A binder at this site had to suit a mixed surface: helices carrying polar and charged side chains beside small hydrophobic patches, and a neighbouring basic loop. Covering the nonpolar parts without stranding the polar ones was the chemical problem. The target was an ArnR1-like winged helix-turn-helix domain-containing protein from Archaeoglobus, and the binder was a nanobody.

Target sequence: MAEMRRSKIEIMAEILQTCSGNGVNITKIVYRVNLNSKVAQDYINCLLKEGFIEPVTDGKRTKYRTTEKGREFIQKFSEIEEDLQALKNAVENSIF

Starting nanobody: QVQLVESGGGLVRTGGSLRLSCAASGSISYITVFKWYRQAPGLQREWIATILTGGVVVYASSVEGRFTGSRENEETVYLYLNNLEPEDTAVYYCEVELLMEGESYWGQGTQVTVSS

Modelled complex:
């Protein structure tokens, strides 16, 4: 039986969660989200361009940190997932 | 190893423009981030821009709107200096960070001199 693949949006949400707080380097993202480095960079580029993560640029190592926009996205995504689960349950329990 | 060369500096009048280049050489097949800095005589080195993979650029507030960074590829980036002022006179340095390796390399710098 084939394993279900994560959607691109699910992967983006995992990256945003991983980068919450003080920020992390690309190596931690690669390990925590289970991606190869090139794929991880493609997602990171997209999240940077859209303002969901930001670099921590102090002249030392480059880290990525989830922005307020990114935190708001995670919250909205979680709420939608809860609503979808509730709708799925309602359909499964429907007599109609 | 990686070697880094800046170029494009020179003498320019107030209001003028320059394009700086930073080129990395060596066996580079890596994910890179480039950073631009400058250092005026007697002052500390000042970060001015970071050019991320994918071409996203972050600027220091002191240069935002006047300077533009761009990425050609994983080995070469540019910094366009517009509306130059005498206060922009400095040696401009480039740094490349190899993200997966956690190593950084610096160039020798290129002099920018802005006359009134």
């Amino acid at each position: 039986m084939a394993e279900m693949r994560r959607s691109k949006i699910e992967i983006m949400a995992e990256i945003l969660q991983t980068c919450s707080g003080n920020g992390v380097n690309i190596t931690k993202i690669v390990y925590r989200v289970n991606l190869n480095s090139k794929v991880a960079q493609d997602y990171i580029n997209c999240l940077l361009k859209e303002g969901f993560i930001e670099p921590v640029t102090d002249g030392k190592r480059t880290k990525y940190r989830t922005t307020e926009k990114g935190r708001e996205f995670i919250q909205k995504f979680s709420e939608i997932e809860e609503d979808l689960q509730a709708l799925k349950n309602a359909v499964e329990n429907s007599i109609f | 190893q990686v070697q880094l060369v800046e170029s494009g500096g020179g003498l320019v009048r107030t209001g003028g423009s320059l394009r700086l280049s930073c080129a990395a050489s060596g066996s580079i097949s890596y994910i890179t981030v480039f950073k631009w800095y400058r250092q005026a005589p007697g002052l500390q080195r000042e970060w001015i821009a970071t050019i991320l993979t994918g071409g996203v650029v972050v600027y220091a507030s002191s240069v935002e709107g006047r300077f533009t960074g761009s990425r050609e590829n994983e080995e070469t980036v540019y910094l366009y200096l517009n509306n130059l002022e005498p206060e922009d006179t400095a040696v401009y340095y480039c740094e490349v960070e190899l993200l997966m390796e956690g190593e950084s390399y610096w160039g020798q710098g290129t002099q920018v001199t802005v006359s009134s």

All structures and outcomes here came from computation, not from measurement. Numbering runs sequentially along each chain rather than following an antibody scheme. Substitutions were always in the binder, and each mutant was built on and compared with the baseline, the best design up to then.

The first mutant had isoleucine in place of Leu52 and phenylalanine in place of Leu99, and its predicted grip stayed about the same. In CDR2, Ile52 kept the target's Pro55 but lost Leu48. In CDR3, Phe99 traded the target's Ile26 for Thr27, Val30 and Ser37. Gains and losses may have cancelled, and the baseline stood.

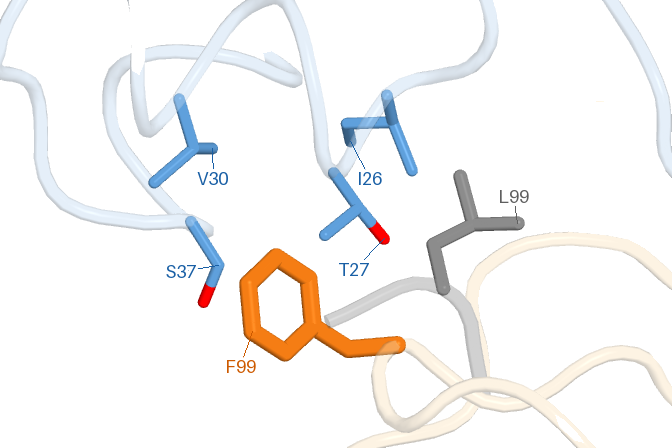
Phenylalanine in place of Leu99, old binder overlaid on the new pose, near target Ile26, Thr27, Val30 and Ser37 (old side chain gray, new orange, target blue). Throughout, dashed lines are the polar contacts of just the one model drawn; the discussion ignores those that don't recur across predictions.

Phenylalanine in place of Met100 was detrimental to predicted affinity. The methionine had rested against the target's Ile26 and Ser37, and the mutant could not be placed reliably. Perhaps a rigid ring could not fit where a flexible chain had.

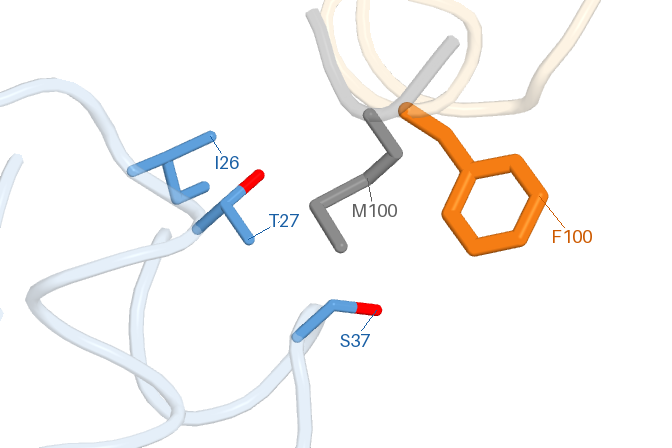
Phenylalanine in place of Met100, overlaid on the earlier pose, with target Ile26, Thr27 and Ser37.

With phenylalanine in place of Ser104, modelled binding moved upward. This CDR3 serine had made no lasting contact, whereas the ring lay against the target's Lys60 and Arg61. Both have long aliphatic stems that probably suited an aromatic face. This became the baseline.

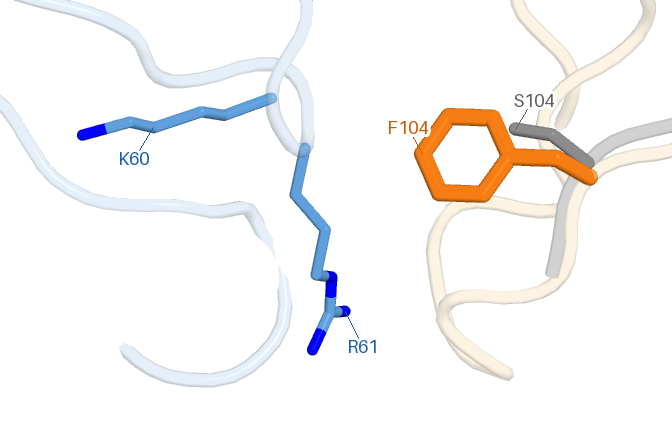
Phenylalanine in place of Ser104, beside target Lys60 and Arg61.

The mutant with isoleucine in place of Thr53 and proline in place of Glu97 was predicted to underperform the baseline badly. Thr53 had hydrogen-bonded to the target's Asn45, and Glu97 to Thr62 and its backbone. Neither new side chain could do that, but with no dependable model of the complex, the blame could not be divided.

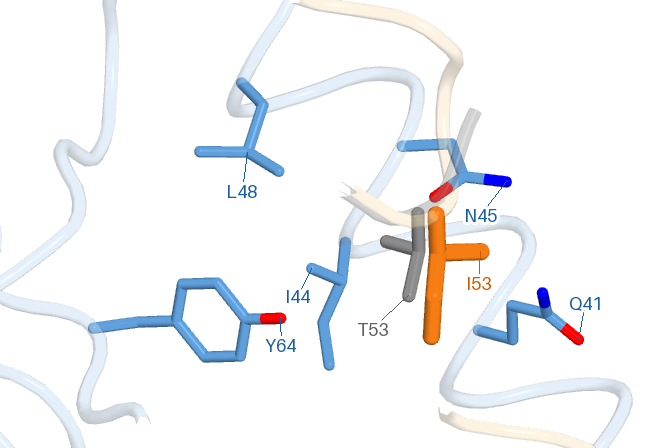
Isoleucine in place of Thr53, overlaid on the earlier pose, near target Gln41, Asn45 and Leu48.

With leucine in place of Val33, computed affinity fell steeply. This CDR1 valine had touched the target's Thr62, and the mutant found no convincing binding arrangement. The longer side chain may have been hard to accommodate.

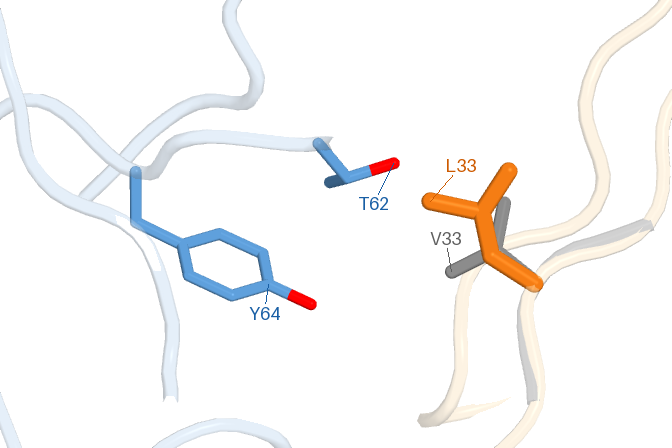
Leucine in place of Val33, overlaid on the earlier pose, with target Thr62 and Tyr64.

Carrying serine in place of Thr53 and glutamate in place of Gly102, the binder was expected to attach more firmly. Ser53 sat against the target's Gln41, without the old hydrogen bond to Asn45. Gly102 had only grazed the target's Arg61, but Glu102 formed a salt bridge with it. That charge pairing was a plausible cause, though it was not tested alone. Both substitutions were carried forward.

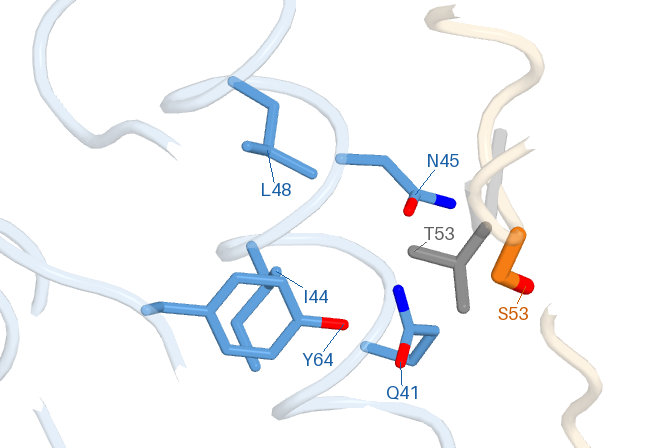
Serine in place of Thr53, near target Gln41, Asn45 and Leu48.

Glutamine in place of Leu52 loosened the predicted grip greatly. It kept the target's Leu48 and hydrogen-bonded to Tyr64, but gave up Pro55, while the binder's Ile31 lost the target's Ser37 and Lys38. In this setting, the new bond apparently did not repay the lost packing.

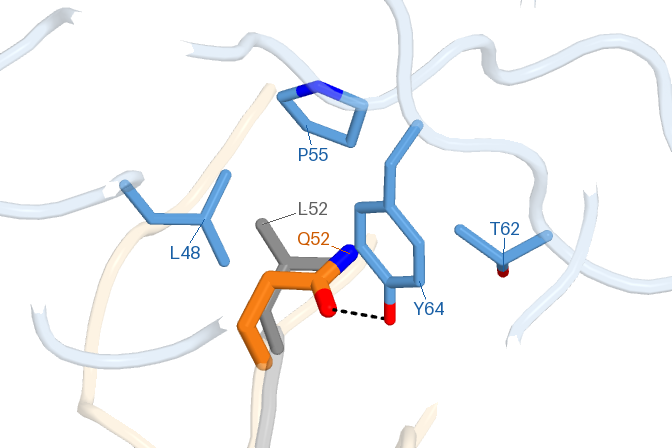
Glutamine in place of Leu52, among target Leu48, Pro55, Thr62 and Tyr64.

Glutamine in place of Ser29, threonine in place of Leu52 and aspartate in place of Ser53 together harmed predicted affinity. Position 29 lost its faint touch on the target's Lys38, Thr52 retained Leu48 and Pro55, and Asp53 hydrogen-bonded to Asn45. The binder's Ile31, however, came away from the target's Ser37, Lys38 and Gln41, which may have mattered more.

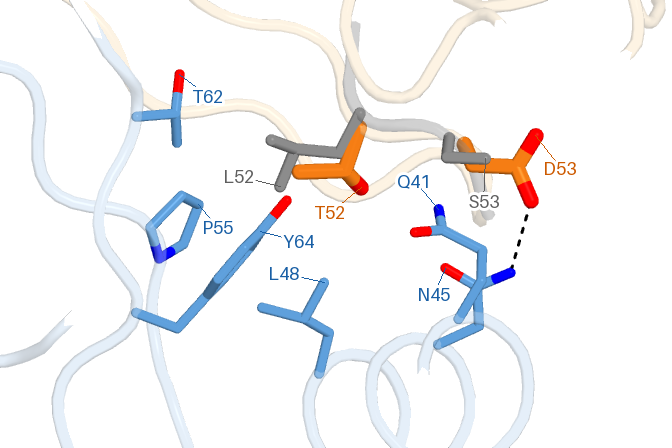
Threonine in place of Leu52 and aspartate in place of Ser53, near target Gln41, Asn45, Leu48 and Pro55.

With asparagine in place of Ile31, serine in place of Thr32 and glutamine in place of Leu52, modelled binding moved sharply upward. Where Ile31 had only packed, Asn31 hydrogen-bonded to the target's Ser37, its backbone and Gln41. Ser32 merely brushed Gln41, and Gln52 again bonded to Tyr64. The binder's Tyr30 also gained the target's Lys38, Gln41 and Asp42. Since Gln52 alone had done poorly, the gain probably depended on CDR1 matching this polar helix better. All three substitutions entered the baseline.

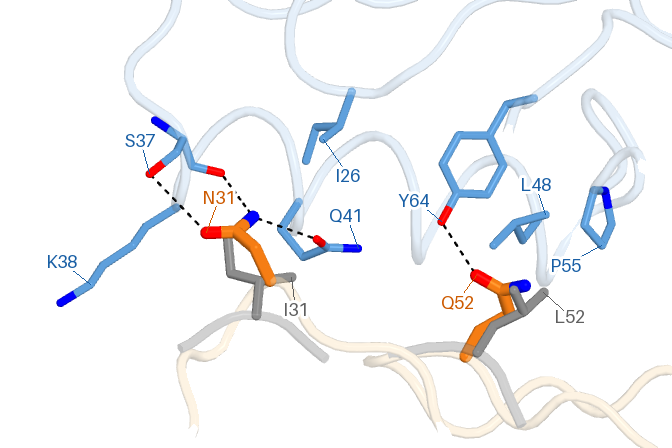
Asparagine in place of Ile31 and glutamine in place of Leu52, with target Ser37, Gln41, Leu48 and Tyr64.

The mutant with glutamate in place of Tyr30, isoleucine in place of Val56 and methionine in place of Val58 fell short of the baseline in predicted binding. Tyr30 had hydrogen-bonded to the target's Asp42 and Asn45. Glu30 lost those bonds and put a negative charge near Asp42, a likely repulsion. In CDR2, Ile56 kept the target's Lys49 but lost Leu48, while Met58 stayed on Pro55.

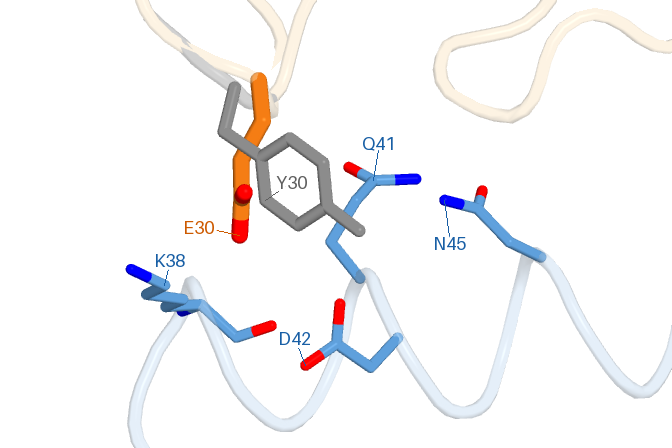
Glutamate in place of Tyr30, facing target Lys38, Gln41, Asp42 and Asn45.

With leucine in place of Val33 and aspartate in place of Glu102, computed affinity fell. Leu33 pressed on the target's Thr62, which valine now only skimmed, and Asp102 preserved the salt bridge to Arg61. Elsewhere, packing on the target's Ile26 and Tyr64 thinned. Leu33 was suspect given its earlier result, but the shorter acid could not be cleared.

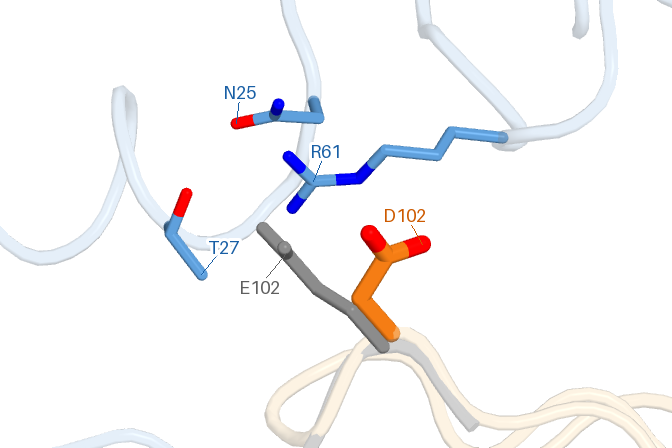
Aspartate in place of Glu102, near target Asn25, Thr27 and Arg61.

Carrying asparagine in place of Ser53 and leucine in place of Glu97, the binder was expected to attach far less firmly. No trustworthy placement emerged. Ser53 had by then been bonding to the target's Asn45, and leucine could not reproduce Glu97's hydrogen bonds to the target's Thr62. Either substitution could have been responsible.

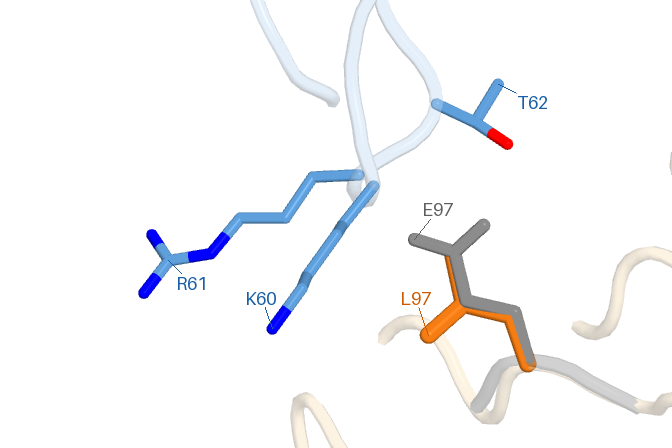
Leucine in place of Glu97, overlaid on the earlier pose, with target Lys60, Arg61 and Thr62.

Arginine in place of Ser53 and leucine in place of Phe104 loosened the modelled grip. Arg53 hardly met the target's Gln41 and Asn45, and the binder's Tyr30 and Gly54 also lost their bonds to Asn45. Leu104 no longer held the target's Lys60 and Arg61, so both regions probably suffered.

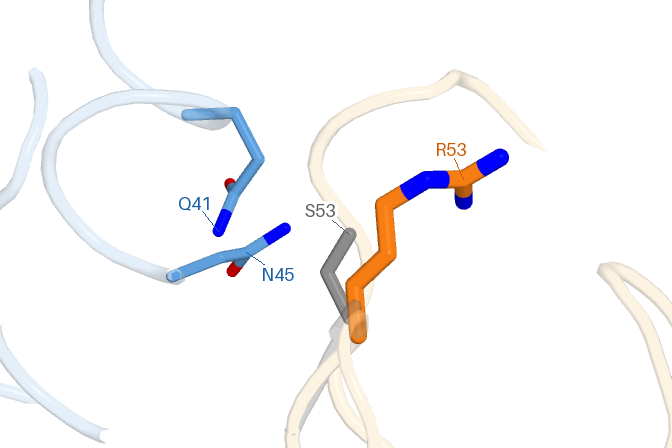
Arginine in place of Ser53, beside target Gln41 and Asn45.

Asparagine in place of Val33 with tryptophan in place of Phe104 was strongly detrimental to predicted affinity. Asn33 hydrogen-bonded to the target's Tyr64, and Trp104 stayed on Arg61 while bonding to the Lys60 backbone. The binder's Gln52 and Leu99 lost packing on the target's Tyr64 and Ile26 respectively, but the contacts did not readily explain so large a drop.

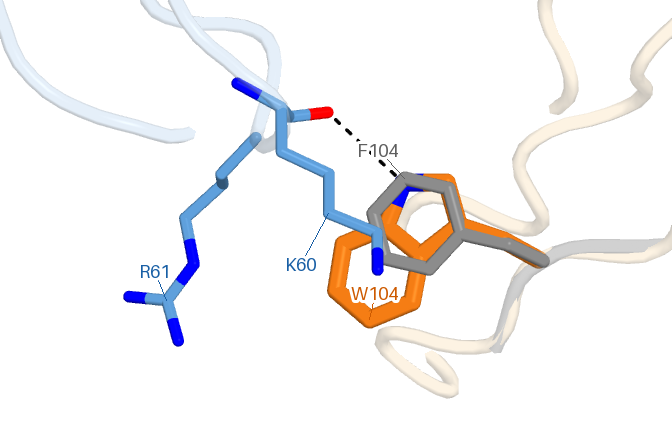
Tryptophan in place of Phe104, beside target Lys60 and Arg61.

With alanine in place of both Val58 and Leu99, modelled binding moved far downward. Ala58 scarcely reached the target's Pro55, and Ala99 left Ile26, making only a backbone hydrogen bond to Arg61. Methyl groups were presumably too small to cover these hydrophobic spots.

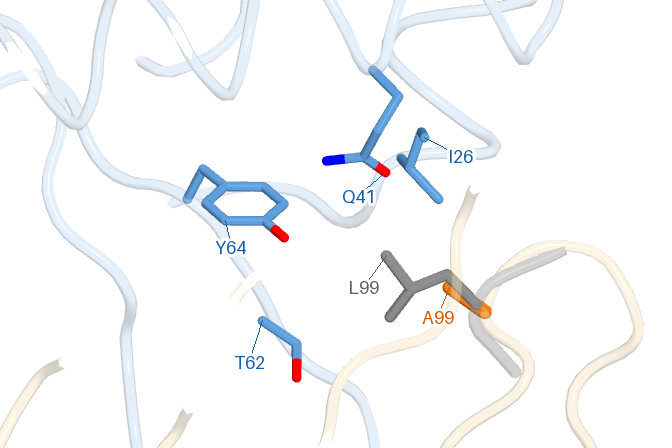
Alanine in place of Leu99, with target Ile26, Gln41, Thr62 and Tyr64.

The mutant with tyrosine in place of Asn31 and asparagine in place of Ser53 was predicted to bind far worse than the baseline. Asn53 kept serine's contacts. Tyr31 bonded to the backbone of the target's Ser37 and Lys38, but lost the side-chain bonds to Ser37 and Gln41. The binder's Tyr30 also let go of the target's Asp42 and Asn45, suggesting that the added bulk disturbed its neighbour.

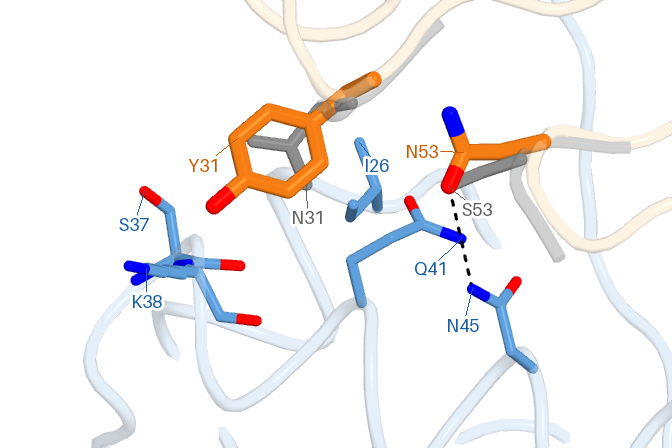
Tyrosine in place of Asn31 and asparagine in place of Ser53, along target Ser37, Lys38, Gln41 and Asn45.

The best design overall was thus the ninth mutant, with Asn31, Ser32, Gln52, Ser53, Glu102 and Phe104. It had a confidently modelled interface and was predicted to bind far better than the starting nanobody.

Final sequence: QVQLVESGGGLVRTGGSLRLSCAASGSISYNSVFKWYRQAPGLQREWIATIQSGGVVVYASSVEGRFTGSRENEETVYLYLNNLEPEDTAVYYCEVELLMEEEFYWGQGTQVTVSS

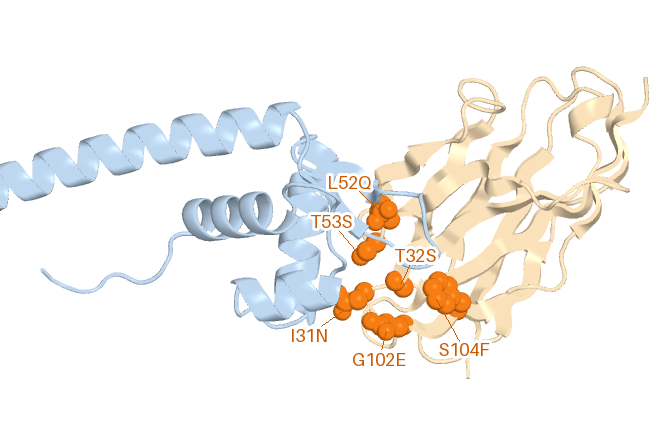
The final complex, target pale blue and binder pale orange, with side chains that differ from the start as orange spheres.

Against the target's polar helix, from Ser37 to Asn45, the predictions favored hydrogen-bonding partners: the binder's Tyr30, a compact Asn31 and a small Ser53. On the hydrophobic patches, they favored the binder's Val56 on Leu48, Val58 on Pro55, and Leu99 and a flexible Met100 on Ile26. Along the target's Lys60 to Thr62 loop, they favored Glu97 for hydrogen bonds, Glu102 for a salt bridge and Phe104 for aromatic packing. The binder's Gln52 was favored only alongside the CDR1 substitutions.

Taken alone, phenylalanine at binder position 100 and leucine at 33 were disfavored. Combined mutants argued, less directly, against an acid facing the target's Asp42 and, in the binder, against losing Glu97, adding bulk at 31 or 53, replacing Phe104, or trimming 58 and 99 to alanine.